Minibinder design against a Nannocystis OB-fold protein

The binder covers a surface made of short helical stretches and loops, where a proline and a tyrosine lie beside a pair of aspartates. This surface belongs to the target, an OB-fold nucleic acid binding domain-containing protein from Nannocystis. All structures here are models, and the effects on binding are estimated from them without any experimental test.

Target sequence: MSLARRSLRPVLAALFLATACREPEATDLSIAAARAQEDGTEVTVKGRVSVAPDTFTSATSEHGFAIADDGAGIYIKMDEAASLSLGEEVEVTGVLGQMANMRVVTAEPSGVMSLGKTMAVTAAPIATGDVDEDVEGRLVRVTAPVTKTFVDDAPYGYKLWVDDGSGETQIFVHVSADFDVPVLMALAAGQTLEVTGLAFQYEDIYEIAPRSPEDLVIR

Starting minibinder, 63 residues: LDLEALRGRKFSKEEKRELIKMHRETEDEYKEEAKGMSEEDGEALMAQFEDFKEEFKEVVMAQ

Predicted structure:
Amino acid sequence: MSLARRSLRPVLAALFLATACREPEATDLSIAAARAQEDGTEVTVKGRVSVAPDTFTSATSEHGFAIADDGAGIYIKMDEAASLSLGEEVEVTGVLGQMANMRVVTAEPSGVMSLGKTMAVTAAPIATGDVDEDVEGRLVRVTAPVTKTFVDDAPYGYKLWVDDGSGETQIFVHVSADFDVPVLMALAAGQTLEVTGLAFQYEDIYEIAPRSPEDLVIR
Amino acid sequence: LDLEALRGRKFSKEEKRELIKMHRETEDEYKEEAKGMSEEDGEALMAQFEDFKEEFKEVVMAQ
């Protein structure tokens, strides 16, 4: 009978795990501080879920979600959907990078730890002209009239534009967000919308991506 | 991505998601090819992709 149970390999694995626990504070950054790191940096961030997994999957072709803390937000790119609800506090360890020029953390399921439900993320009210890199990844809200009406970009999503006088911004409604398309098609120039959504970047376009029909209120 | 082979079929939500992923991959290929072209030739190539996208919507999305 082999004595393999007494090998040094199990002891070394346990010591390695203990050593890994010694650096949690060095990797526990605010989201803003994490966003400032170079591409390829491994970070650990804490935040509350602002966008549920698979909300934007029709255009992104991945299964991610978004998180926010008091100062910033960031998208978490994943190849497999996490089991998370809006407002759930999580700790995410992953690698900083870009997704179509949007700064993201790429994480594996093992890098996502639920800390329990706390409360919904509050959207920051901003001017349409302020939808830019400075608010990328944050949950935001604009109130503005429609300037350009429905454009069909299926199978990915649908586009419209709003401008409160400070600058025009695109509203991108993902097919995966399950809006009633006839309602979007009926929106007319000059109608005032209150739009909540993630401040998103796709290539050279900054946009707001609402998460569900409740995020788009016709006034 | 062979749209004639798909025509007339019904798709589950999961099947549509995979077909949309393939459509995105096809678009990315067209965009990459267009980068190596003149502005006029790249625009013509992307117009061909827009025709494909309209057919994709008819075959896959209009279930």

At the start, binder helix 1 presents I20, H23, R24 and E27 to target S58, A59, P155 and Y156. Helix 2 sets K53, F56, K57 and M61 against the target loop from D152 to P155. Each mutant is compared with the parent sequence, meaning the best design up to that point.

1. I20V, in binder helix 1, leaves predicted affinity about level. Isoleucine rests against target S58 and P155, while the shorter valine meets P155 and Y156, and binder K53 also picks up Y156. The lost and gained contacts may offset each other. The parent sequence keeps I20.

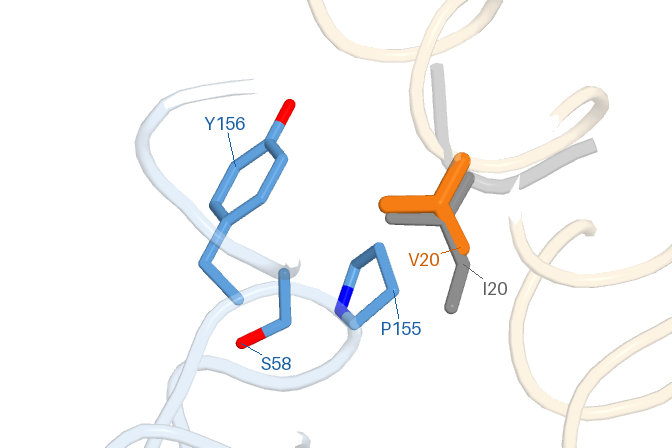
Binder I20V, with the old side chain in gray, the new one in orange, and target S58, P155 and Y156 in blue. The close-ups each come from a single predicted structure, whose polar contacts are dashed; a bond that most other predictions lack is treated as absent in the text.

2. With K21T, also in helix 1, predicted affinity hardly moves. Lysine and threonine both only graze target S61, so this position seems to contribute little to the interface. The substitution is not kept.

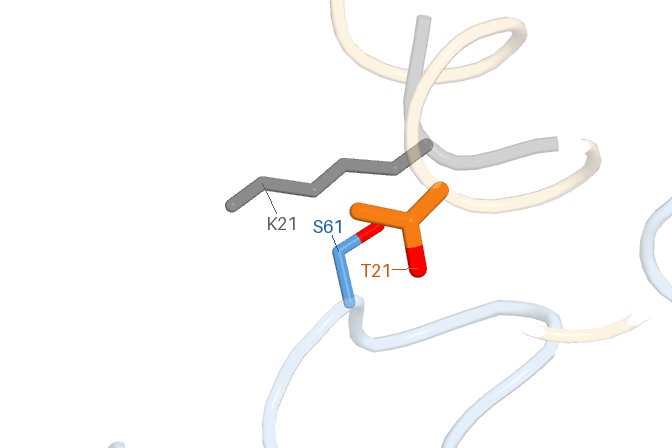
Binder K21T beside target S61.

3. Predicted affinity falls with R24M in helix 1. The arginine hydrogen-bonds to the backbone of target A59 and lies against target Y156. Methionine cannot donate that bond, a plausible reason for the loss, but the mutant cannot be placed reliably on the target and its contacts are unknown. R24 stays.

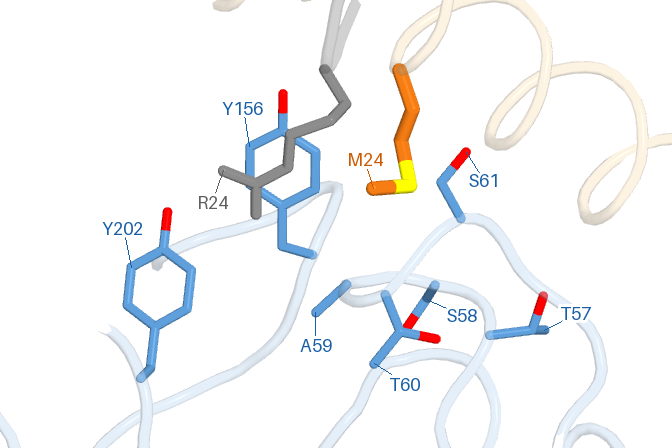
Binder R24M with the target stretch from T57 to S61, along with Y156 and Y202.

4. K53R, in helix 2, makes predicted affinity rise sharply. Lysine forms a salt bridge with target D153 and touches P155. Arginine keeps the bridge and adds hydrogen bonds to the backbone of target D153 and A154. Its broad guanidinium group can engage a carboxylate and backbone carbonyls together, which probably explains the gain. This mutant becomes the parent sequence.

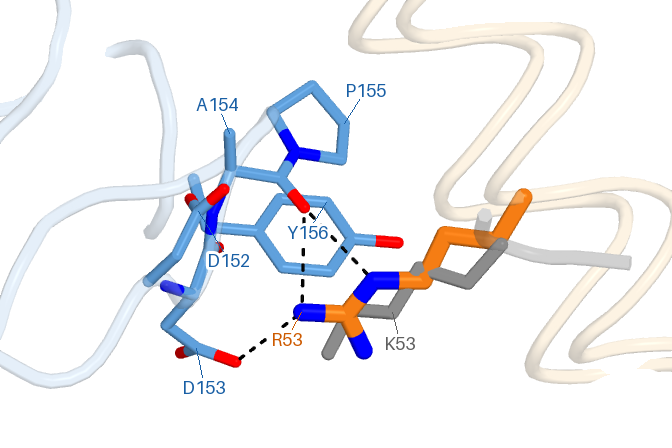
Binder K53R at the target loop from D152 to Y156.

5. I20V is tried again, now alongside R53, and predicted affinity falls. In this parent sequence, isoleucine reaches target S58, P155 and Y156, whereas valine loses Y156 and gains nothing in return. The cost of a shorter side chain apparently depends on the surrounding interface, since the same substitution is neutral in the starting design. I20 is retained.

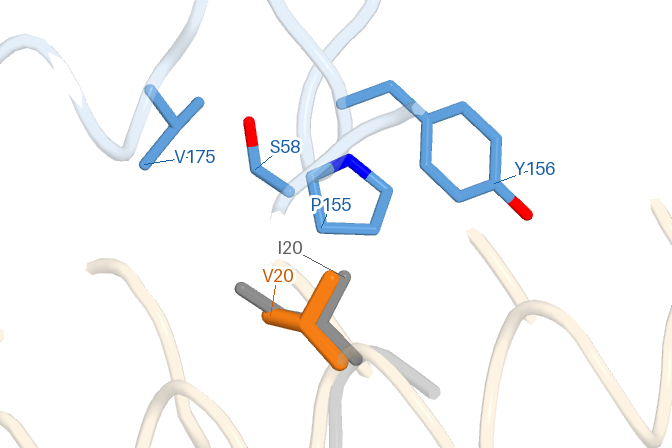
Binder I20V among target S58, P155, Y156 and V175.

6. The helix 2 substitution K57V lowers predicted affinity. Valine preserves the lysine's contact with target A154 but gives up its salt bridge to target D152. This suggests that a positive charge is useful opposite the acidic part of the loop, and the parent sequence keeps K57.

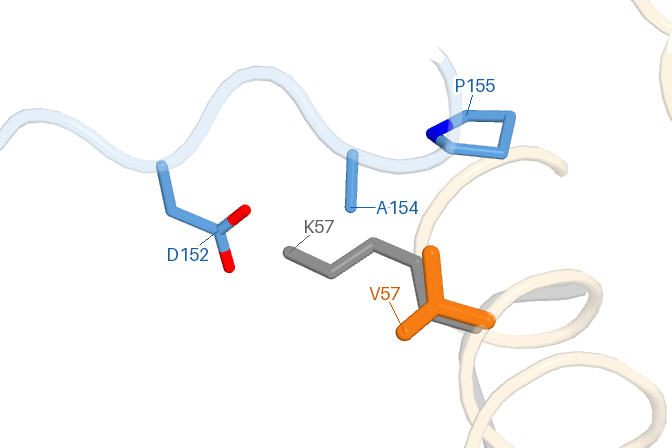
Binder K57V next to target D152, A154 and P155.

7. Predicted affinity is essentially unchanged by E25Q in helix 1. Neither glutamate nor glutamine makes lasting contact with the target, so removing the charge has no obvious interaction to disturb. The mutant is set aside.

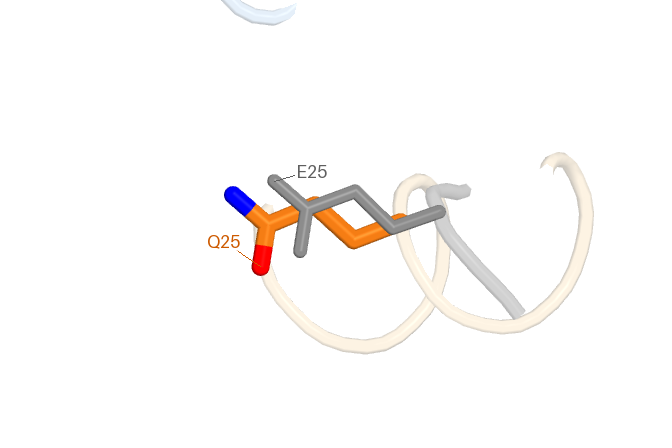
Binder E25Q, with no target residue near enough to be drawn.

8. R17E reverses a charge in helix 1, and predicted affinity holds about steady. Arginine forms a salt bridge with target D54 and leans on T57, while glutamate merely brushes target T57 and H63. Elsewhere, binder R24 gains a backbone hydrogen bond with target Y156, binder K13 loses its salt bridge to target D178, and binder M61 loses touch with target V175. Either the lost contacts are worth little or the new bond compensates for them. The parent sequence is unchanged.

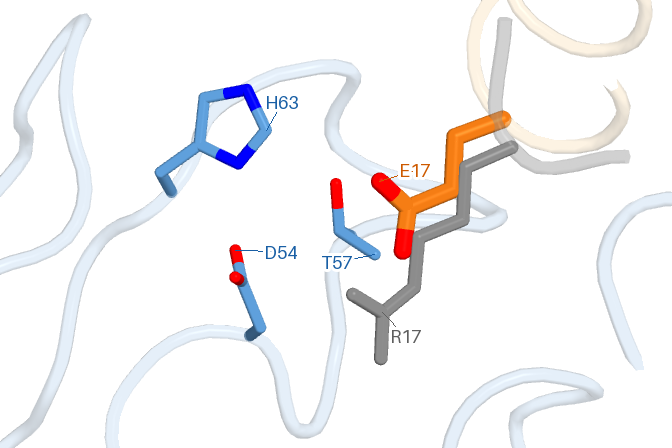
Binder R17E with target D54, T57 and H63.

9. With M61R, near the end of helix 2, predicted affinity falls steeply. Methionine lies against target P155 and V175, both nonpolar. The mutant has no dependable modeled position on the target, so the cause is uncertain, but a charged group is likely to be costly on such a patch. M61 remains.

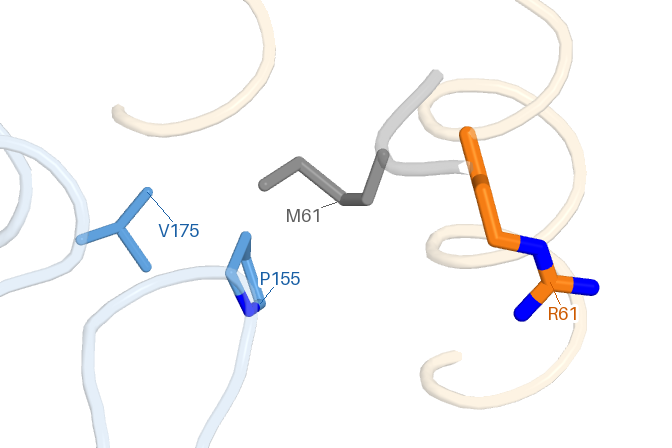
Binder M61R near target P155 and V175.

10. F56L in helix 2 brings a large fall in predicted affinity. Phenylalanine sits against target P155, and aromatic rings often pair well with proline. Leucine is hydrophobic too, but may lack the reach or flat face needed here. The modeled complex is too uncertain to confirm this, and F56 is kept.

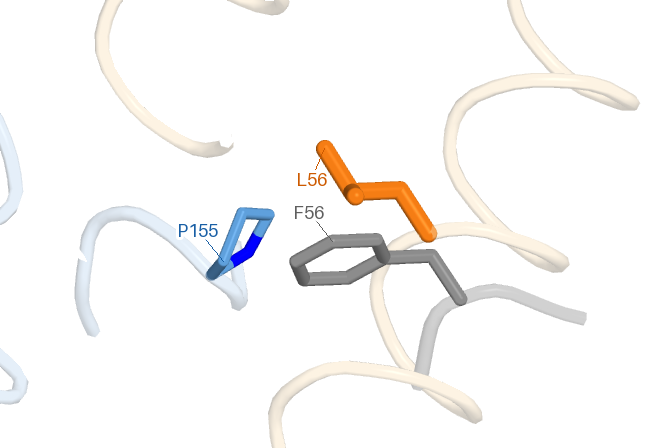
Binder F56L and target P155.

11. Predicted affinity drops far below that of the parent sequence with I20L. Isoleucine fits among target S58, P155 and Y156, while the leucine mutant yields no trustworthy arrangement. The side chains are the same size and differ in where they branch, which points to shape as the constraint. The substitution is discarded.

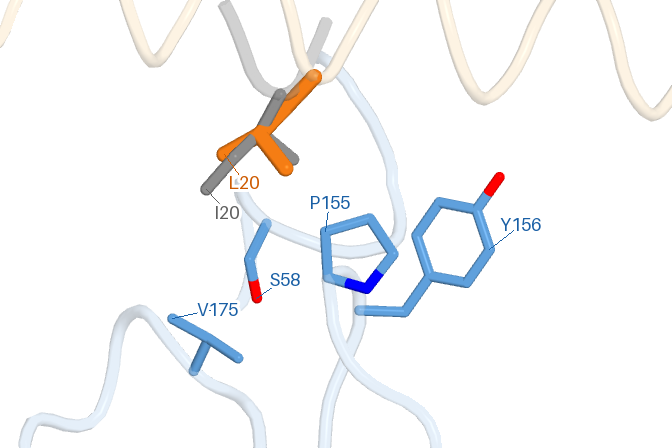
Binder I20L with target S58, P155, Y156 and V175.

12. For R17L in helix 1, predicted affinity rises markedly. Leucine gives up the arginine's salt bridge to target D54, keeps the contact with T57, and extends it to target S58 and S176. Since glutamate also loses that bridge at no net cost, close packing against these small polar residues seems more valuable here than charge. The parent sequence now carries R17L+K53R.

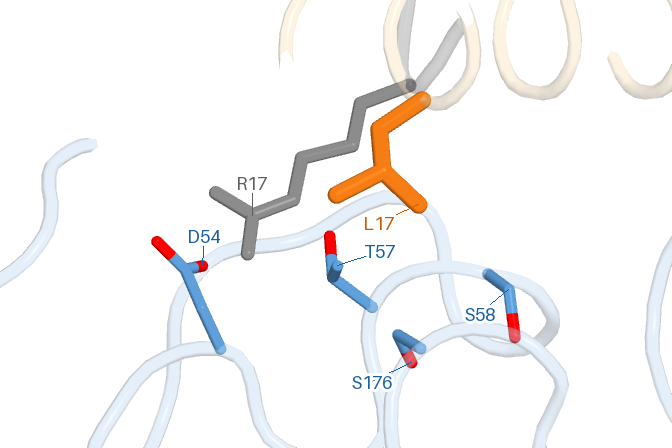
Binder R17L among target D54, T57, S58 and S176.

13. H23W in helix 1 sends predicted affinity sharply down. Both rings contact target P155 and Y156, but only histidine hydrogen-bonds to Y156. The missing bond, perhaps together with the bulk of the indole, is the likely cause. H23 stays.

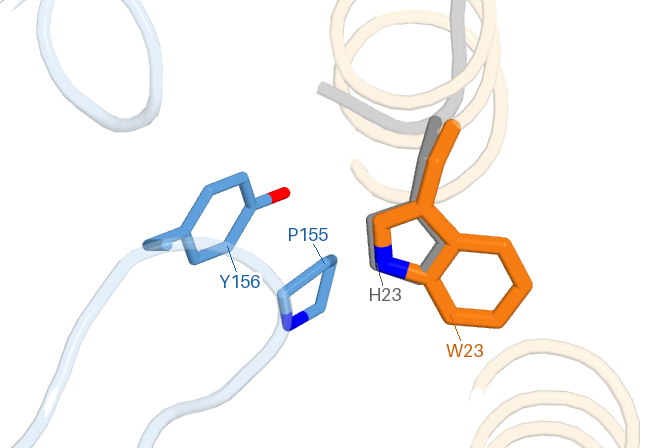
Binder H23W beside target P155 and Y156.

14. With I20Y, predicted affinity falls a long way. Tyrosine retains the isoleucine's contacts with target S58 and P155 but loses Y156, and binder L17 comes away from target S176. New contacts appear between binder K21 and target S61 and between binder M61 and target A154, as does a hydrogen bond from binder R24 to target Y202. They do not make up the loss, and may reflect a large ring nudging the binder out of its fit. The parent sequence keeps I20.

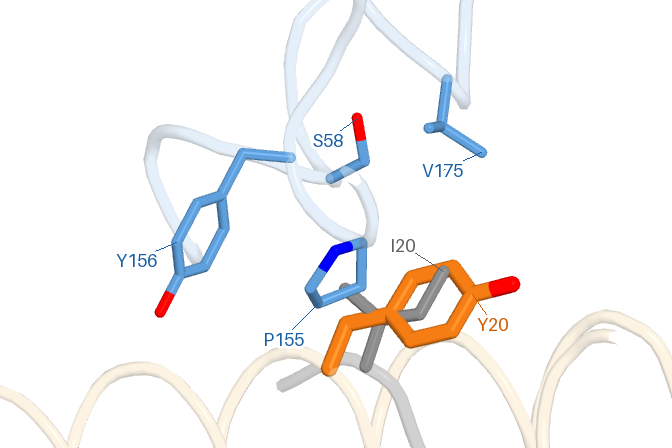
Binder I20Y with target S58, P155, Y156 and V175.

15. L17P causes predicted affinity to fall. Proline has no lasting contact with the target, where leucine meets T57, S58 and S176. Binder K13 also loses its salt bridge to target D178, although binder K21 gains contact with target S61 and binder R24 hydrogen-bonds to target Y202. Lost packing probably accounts for the result, and proline may also distort helix 1. L17 is retained.

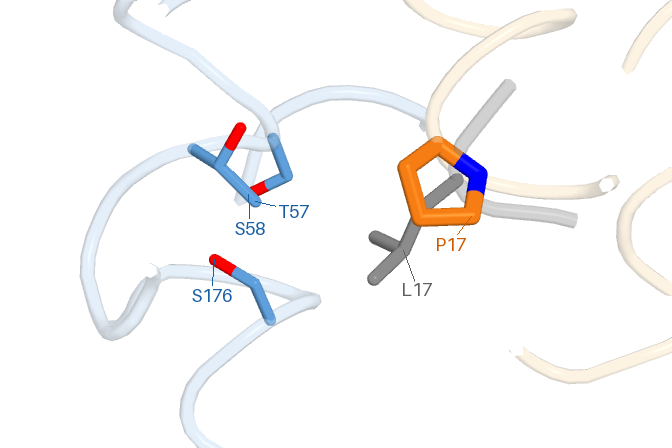
Binder L17P near target T57, S58 and S176.

The best design overall is R17L+K53R, with a confidently modeled interface and a predicted affinity far above that of the starting design.

Final sequence: LDLEALRGRKFSKEEKLELIKMHRETEDEYKEEAKGMSEEDGEALMAQFEDFREEFKEVVMAQ

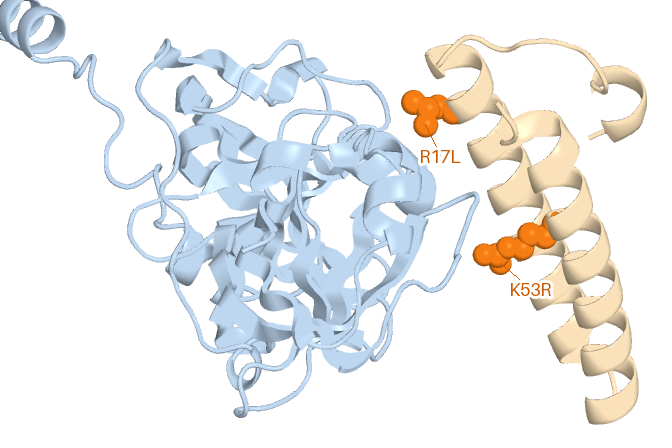
The whole final complex, with the target in pale blue, the binder in pale orange, and binder L17 and R53 as orange spheres.

The predictions favor a binder that fits closely around target P155 and Y156. On the binder, that means isoleucine at 20, phenylalanine at 56 and methionine at 61 for packing, histidine at 23 to hydrogen-bond with target Y156, and arginine at 24 to reach the backbone of target A59. Binder E27 also bonds to target Y156, though no mutant tests its importance.

Opposite target D152 and D153, the predictions favor positive side chains: lysine at binder position 57 and especially arginine at 53, which also engages the loop's backbone. At binder position 17 they prefer leucine, lying against target T57, S58 and S176, to either charged residue tried. Binder positions 21 and 25 appear indifferent to the substitutions made there.

The models argue against shortening, rebranching or enlarging binder I20, placing arginine at 61 or proline at 17, and giving up the aromatic ring at 56, the hydrogen bonds at 23 and 24, or the salt bridge at 57.